# Mutating a minibinder against a Xanthomonas pyocin immunity protein

The target is a pyocin immunity protein from Xanthomonas.

Target sequence: MNILDSLISMLGQEEQVVTNIFGEDFISGSGVSRDVGPLGDRVYYSLVNDGIELIFSDNRLAQITLHIKPGDDFRSYDGNLPAGLSNEMYFDEVVGLLGSPDVSGGGNDDPLLGCIYPWIKYENMCPKIHIEMGFKGGIERISLS

Starting binder sequence: MPRPLSMREMYKEYVKRAVEYLEENPGDYEDVLEHLLANNPDEEWAYDIFYEAIEIYRRRKAQ

Backbone model:
């Protein structure tokens, strides 16, 4: 079982359960940030060497983000991608694999949020899959929730 | 070409932009929520940004 399949199985689980299962070696090597907000705490685990960002909301694992393209902070995630995706796919190949997305957006300037990368979302899959496509057409990030 | 932000950094940036929008467009709460919901992968995350931005904006107006 790969680490991504294990993380997916933990969506909705409490932070303590997730950290107990993955153990101190995996989790202790991560950067942890605890942000207080009006609707509760958000906790971010930045697994920078793995290209994985874990987001806990209301003490539950709410989102797993896979950083496919490298950035200043995260190395590229190099494990198996969900749902048979591969990191070489462009939009047409993703749609060929997963079907038409339920929602799409971005690729434009938003009056509030500014320049947003093109993205597609599969809300009826389990987990739900959100894919940000770069302006050059490759996969930038995948978020599971 | 924009650099991909972490989700944590994107959250903070979106709160900042939402507050600035409300300062320029007082009372346009539905617009802020619509843009956040339309452009973010998780509804709870979008609502978190929304309410944090409103809290900051209202505190500034009350001063």

All structures and binding effects described here are computed predictions, not experimental measurements.

## S6->K/P41->Q/D48->W

In the starting binder, S6 only grazes the target, P41 rests on target H130 and hydrogen-bonds through its backbone to K121, and D48 touches target L39 and forms a salt bridge with R42. After S6->K/P41->Q/D48->W, the predicted interface is about as stable as before, so the starting design remains the current lead.

K6 meets target D73 and F74, Q41 adds a hydrogen bond to target Q63, and W48 spreads over target L39 through R42. The added contact may offset the lost salt bridge.

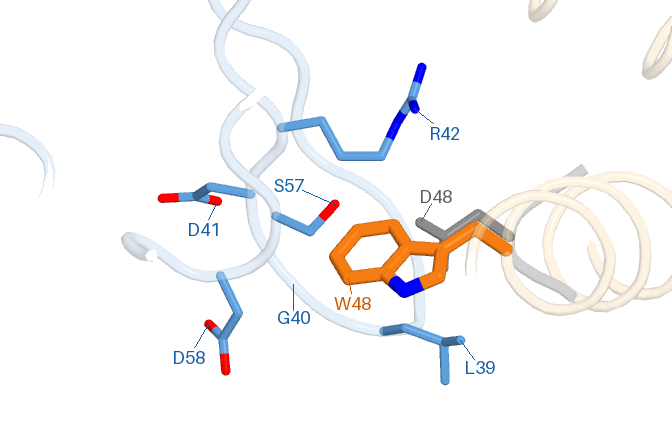
D48->W beside target L39, R42, S57 and D58, with the old side chain in gray, the new one in orange and target residues in blue. Only one of the repeated predictions is pictured each time, with dashes for its possible hydrogen bonds; a bond that most other predictions lack is treated as absent in the text.

## R17->W/A18->M

On binder helix 1, R17 lies against target L113 and hydrogen-bonds to its backbone, while A18 scarcely reaches target L112. The modelled interaction of the R17->W/A18->M mutant loses strength against the current lead.

Both larger side chains find this leucine-bearing loop, but the hydrogen bond disappears, as do contacts from binder V32, L36 and N39. The extra bulk may crowd out helix 2. Neither mutation is kept.

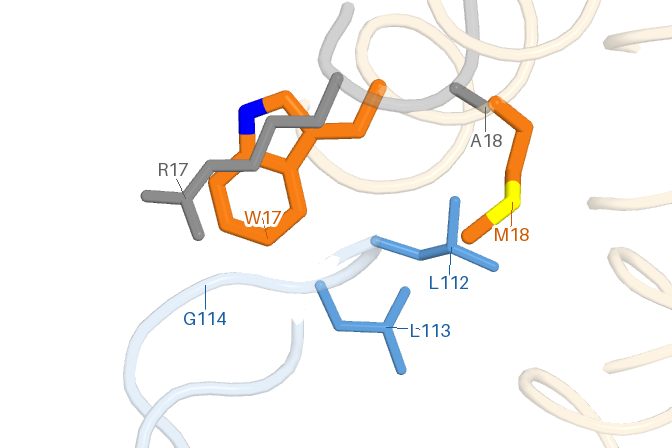
R17->W/A18->M beside target L112, L113 and G114.

## E9->Q/Y14->F

Also on helix 1, binder E9 sits near the like-charged target D73, and Y14 leans on target L113. The E9->Q/Y14->F change seems to do nothing for predicted binding and is not retained.

Q9 turns a repulsion into a hydrogen bond with D73, perhaps worth little in competition with water. F14 still meets L113, suggesting that this contact needs no hydroxyl.

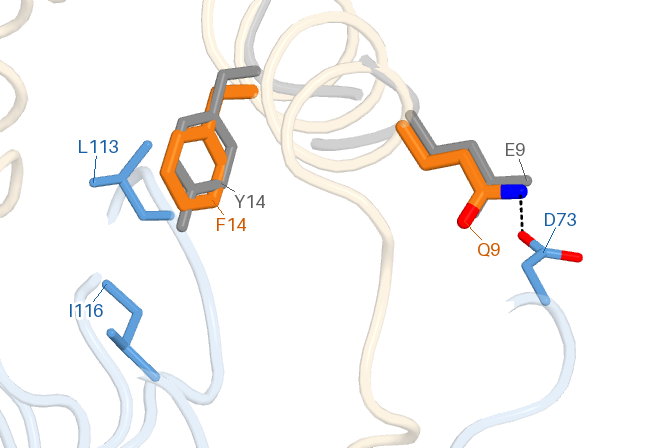
E9->Q/Y14->F with target D73, L113 and I116.

## N39->V

Binder N39, at the end of helix 2, hydrogen-bonds to target D110 and touches L113 and I116. The predicted interface after N39->V is more stable, and this mutant becomes the current lead.

V39 nestles against target L113 and W119, and its backbone bonds to target H130. The backbones of binder L37 and A38 now bond to target K121, while that of P41 lets go. A nonpolar side chain probably suits this hydrophobic patch and seats the end of the helix better.

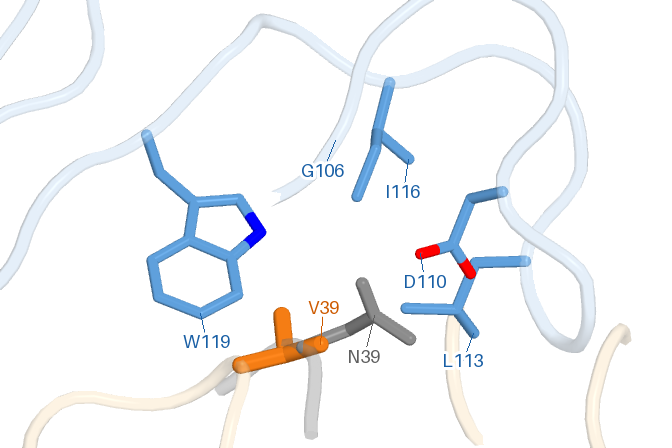
N39->V among target D110, L113, I116 and W119.

## R8->S/V39->S/E52->I

Binder R8, on helix 1, forms a salt bridge with target D35, lies along S33 and Y44, and makes a backbone bond to E53. V39 contacts target L113 and W119, and E52, on helix 3, touches target P38. The R8->S/V39->S/E52->I mutant is predicted to lose a great deal of strength against the current lead and is dropped.

No reliable binding arrangement emerges. Shortening R8 and making position 39 polar plausibly removes anchors on different helices, but the mutations cannot be judged separately.

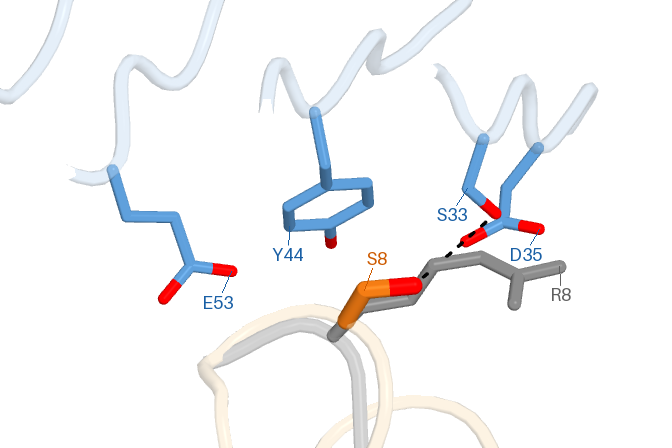
R8->S with target S33, D35, Y44 and E53.

## P4->K

P4, in the binder's opening loop, makes only glancing contact near target P70, G71 and E140. The P4->K change seems to make no difference in the prediction, and the current lead stands.

The lysine reaches target G71, bonds to the K69 backbone and pairs with E140. The cost of desolvating and ordering a flexible side chain may cancel these gains.

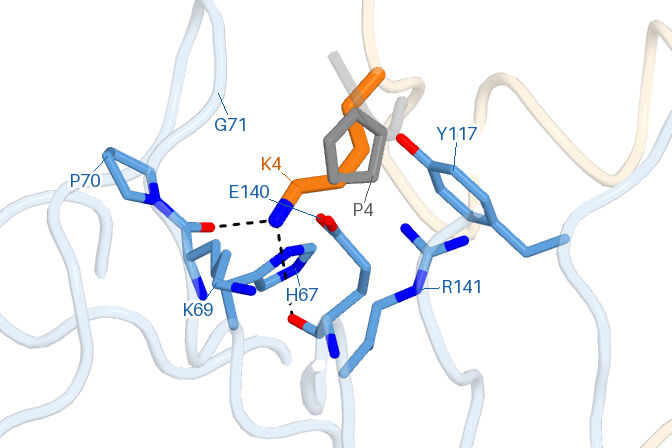
P4->K near target K69, P70, G71 and E140.

## Y11->D/H35->Q/N40->H

Binder Y11, on helix 1, rests on and hydrogen-bonds to target R42. H35, on helix 2, bonds to target D110 and touches P111 and L112, while the N40 backbone bonds to target K121. After Y11->D/H35->Q/N40->H, the predicted interface is far less stable, and the mutant is discarded.

The binder cannot be placed with confidence, so its new contacts are unknown. Losing the rings at positions 11 and 35 could strip away useful packing, though H40 may also contribute.

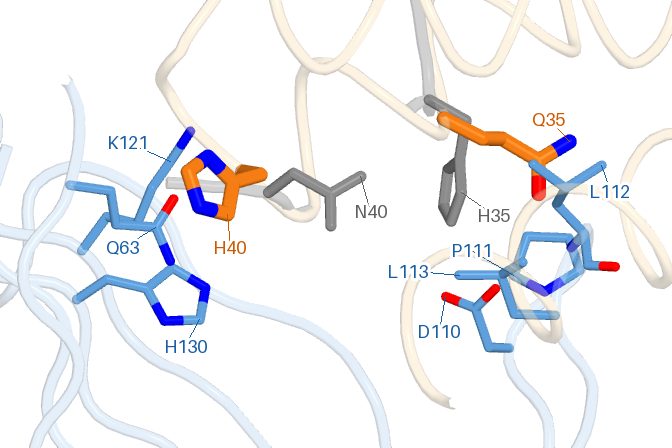
H35->Q/N40->H laid onto the earlier design's pose, near target D110, P111, L112 and K121.

## P2->E/P4->A/E9->D

Binder P2 and P4 both brush target Y117, and E9 lies close to target D73. The P2->E/P4->A/E9->D change seems to leave computed binding where it was and is not carried forward.

E2 gains a backbone hydrogen bond to Y117, A4 stays marginal, and D9 preserves the repulsion with D73. The opening loop apparently tolerates the loss of its prolines.

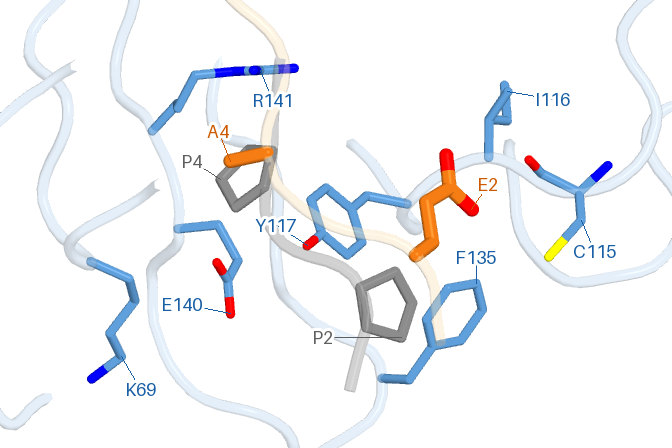
P2->E/P4->A near target Y117, F135, E140 and R141.

## Y21->K/P41->I/W45->R

Binder Y21 touches target L112. P41 sits on target Q63, H130 and S143, with a backbone bond to S145, and W45, on helix 3, contacts target I55 and hydrogen-bonds to Y44. The modelled interface after Y21->K/P41->I/W45->R is less stable, so the current lead stays.

K21 still reaches L112, and I41 keeps H130 and S143. R45 bonds to Q63 but brings positive charge close to target R42. That repulsion is one possible cause, although it is not tested alone.

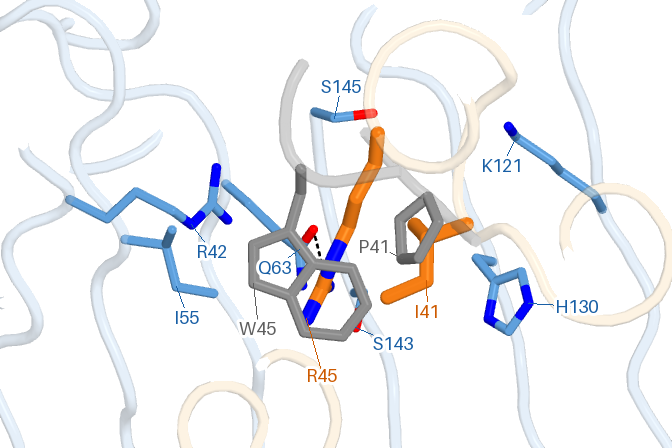
P41->I/W45->R with target R42, I55, Q63, H130 and S143.

## L37->E

Binder L37, on helix 2, engages the target through a backbone hydrogen bond to K121. The predicted interaction of the L37->E mutant loses strength against the current lead, and leucine is retained.

E37 makes no lasting contact, and the backbone bond of binder A38 moves from target K121 to W119. The leucine side chain may help indirectly, by holding the end of the helix in position.

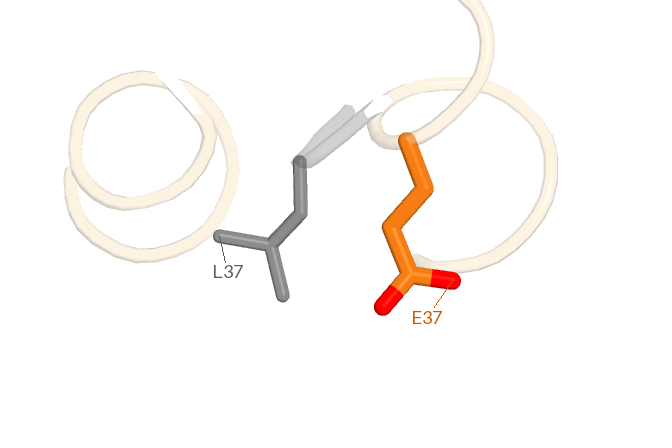
L37->E, with no target residue close enough to be drawn.

## V32->A

Earlier on helix 2, binder V32 presses against target L112. The V32->A change seems to hurt predicted binding and is set aside.

Alanine hardly reaches L112, and binder W45 also loses its contact with target I55. Trimming the valine probably leaves a gap in the hydrophobic packing around the target's loop.

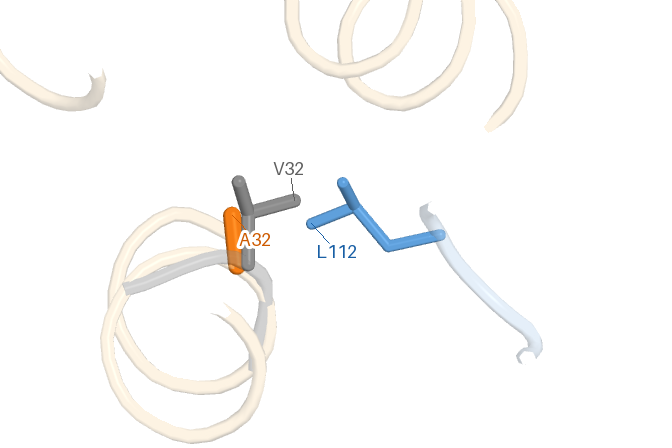
V32->A beside target L112.

## R17->K/D42->N

Binder R17 touches target L113 and hydrogen-bonds to the backbones of L113 and C115. D42, in the loop before helix 3, skims target S57, A62 and Q63. The predicted interface after R17->K/D42->N is more stable, and both mutations join V39 in the current lead.

K17 keeps the L113 contact without the hydrogen bonds, and N42 settles against Q63. A neutral amide may be easier to bury there than a carboxylate, but neither mutation can be credited alone.

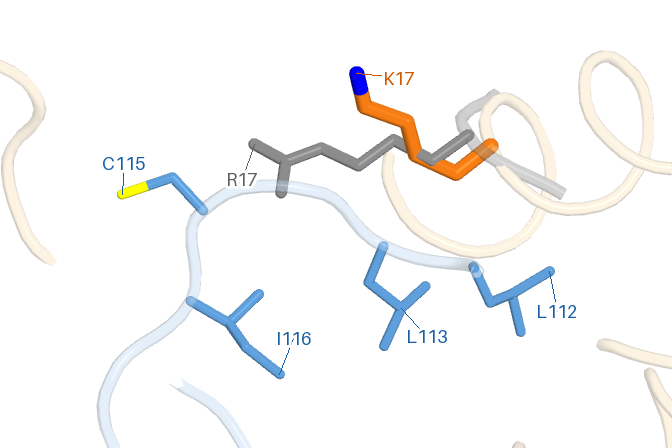
R17->K with target L112, L113, C115 and I116.

## P4->K/N40->L/K61->L

Binder P4 grazes target Y117, the N40 backbone bonds to target K121, and K61, on helix 3, has no persistent partner on the target. The P4->K/N40->L/K61->L mutant is expected to keep roughly the strength of the current lead, which it does not replace.

K4 again pairs with target E140. L40 preserves the K121 bond, as a main-chain contact allows, and L61 remains unengaged.

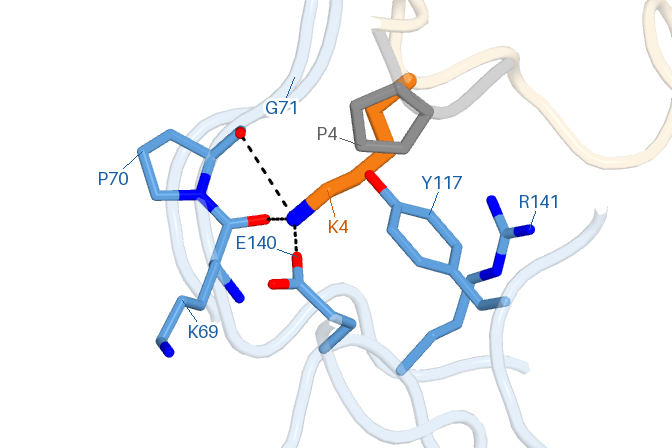
P4->K near target P70, G71, Y117 and E140.

## D48->V

On helix 3, binder D48 forms a salt bridge with target R42, touches L39 and bonds to the L39 backbone. The D48->V change seems to hurt predicted binding severely and is rejected.

V48 touches both residues without the polar bonds, and binder Y11 loses its hold on R42 altogether. The missing salt bridge is unlikely to be the whole explanation, since the earlier mutant containing W48 tolerates its loss. Valine, branched close to the backbone, may fit this helical site poorly and disturb its neighbours.

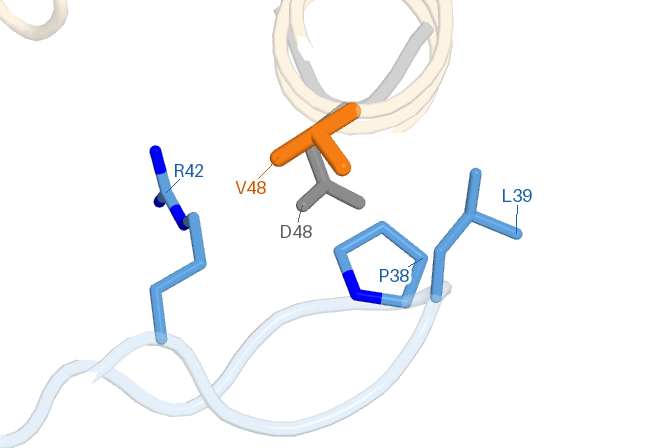
D48->V beside target P38, L39 and R42.

## M10->L/W45->M/D48->A

Binder M10, on helix 1, lies against target R141, W45 engages target Y44 and I55, and D48 holds target L39 and R42. After M10->L/W45->M/D48->A, the computed interface is more stable, and this mutant becomes the current lead.

The new side chains all touch the target only lightly. Binder N42 gains contact with target S145, while Y11 loses its hydrogen bond to R42 but still rests on it. These contacts do not explain the improvement. Alanine favors helices more than valine does, which might matter, but its effect is not isolated.

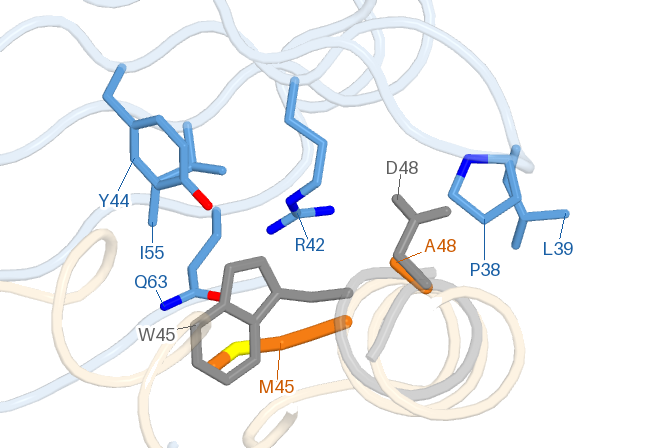
W45->M/D48->A with target L39, R42, Y44, I55 and Q63.

## P4->K/H35->R

Binder P4 now touches target G71, and H35 sits against target P111 and L112. The modelled interaction of the P4->K/H35->R mutant keeps about the strength of the current lead, and neither mutation is adopted.

K4 forms a salt bridge with target E140, and R35 forms another with target D110 while preserving the packing. These ion pairs may be too exposed to water to add much.

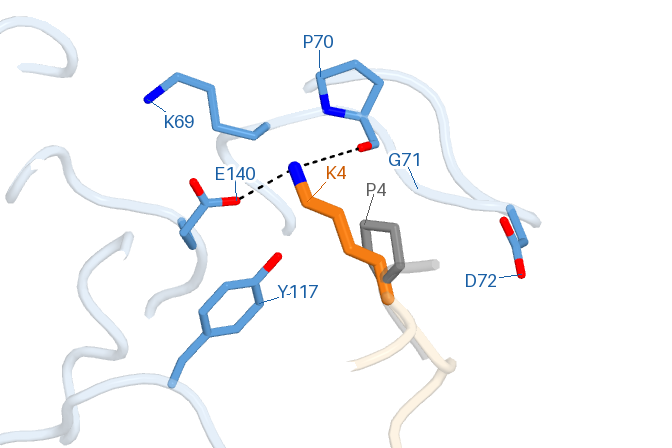
P4->K with target P70, G71, Y117 and E140.

## E9->A/N40->L/Y51->L

Binder E9 remains near target D73, N40 bonds through its backbone to target K121, and Y51, on helix 3, covers target P38 and L39. The E9->A/N40->L/Y51->L change seems neutral in the prediction, leaving the current lead in place.

A9 removes the repulsion without making a contact, L40 keeps the backbone bond, and L51 covers the same residues as tyrosine. An aliphatic side chain appears sufficient for that patch.

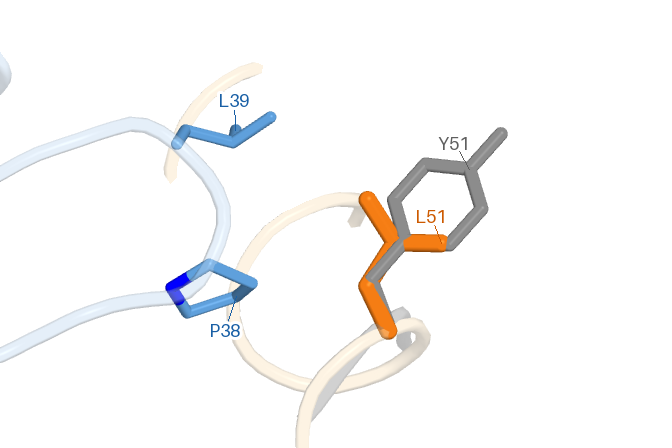
Y51->L beside target P38 and L39.

## L10->E/Y14->F

Binder L10 just reaches target R141, and Y14 rests on target L113. The predicted interface after L10->E/Y14->F is about as stable as before, so the current lead is unchanged.

E10 gains a salt bridge with R141 but also approaches the acidic target E132, and the effects may cancel. F14 again maintains the L113 contact.

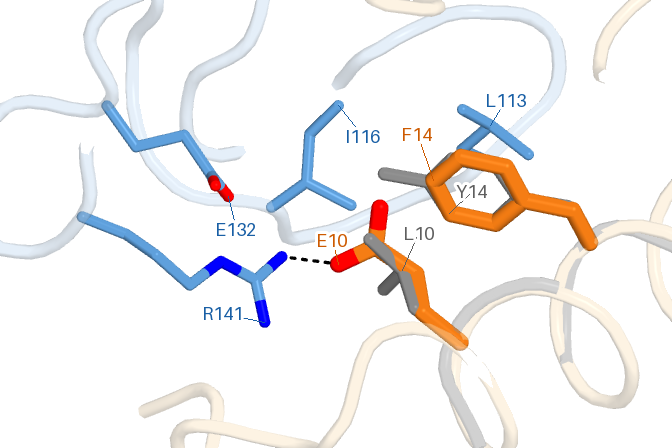
L10->E/Y14->F with target L113, I116, E132 and R141.

## What the target wants from a binder

The best design overall carries M10->L/R17->K/N39->V/D42->N/W45->M/D48->A. It is predicted to bind far better than the starting design, with a confidently modelled interface.

Final binder sequence: MPRPLSMRELYKEYVKKAVEYLEENPGDYEDVLEHLLAVNPNEEMAYAIFYEAIEIYRRRKAQ

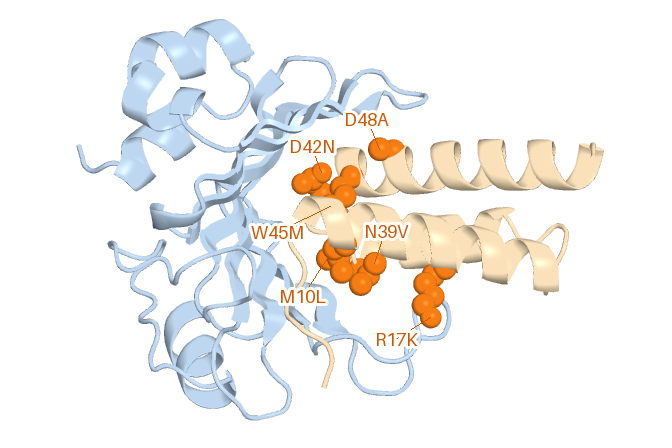
The whole final complex, with the target in pale blue, the binder in pale orange and side chains that differ from the start as orange spheres.

The predictions favor close hydrophobic packing around target L112, L113 and W119, supplied by binder Y14, K17, Y21, H35, L36 and V39. Valine at 39 is the only improvement traced to a single mutation. The backbone of binder residues 37 to 40 bonds to target K121 and H130, followed by P41 and a neutral N42 against target Q63. Valine is favored over alanine at 32 and leucine over glutamate at 37, while adding bulk at 17 and 18 together is disfavored.

On helix 1, the favored designs keep nonpolar M7 against target E53, I55 and T65, positive R8 paired with target D35, and aromatic Y11 on target R42. M7 is never varied, and the steep predicted losses involving R8 and Y11 come from combined mutations.

On helix 3, the predictions favor methionine at 45 and alanine at 48, in company with leucine at 10, and accept tyrosine or leucine at 51. They argue strongly against valine at 48 and tentatively against positive charge at 45. Mutants that add salt bridges from binder positions 4, 10 or 35, or relieve the repulsion at 9, bring no predicted gain.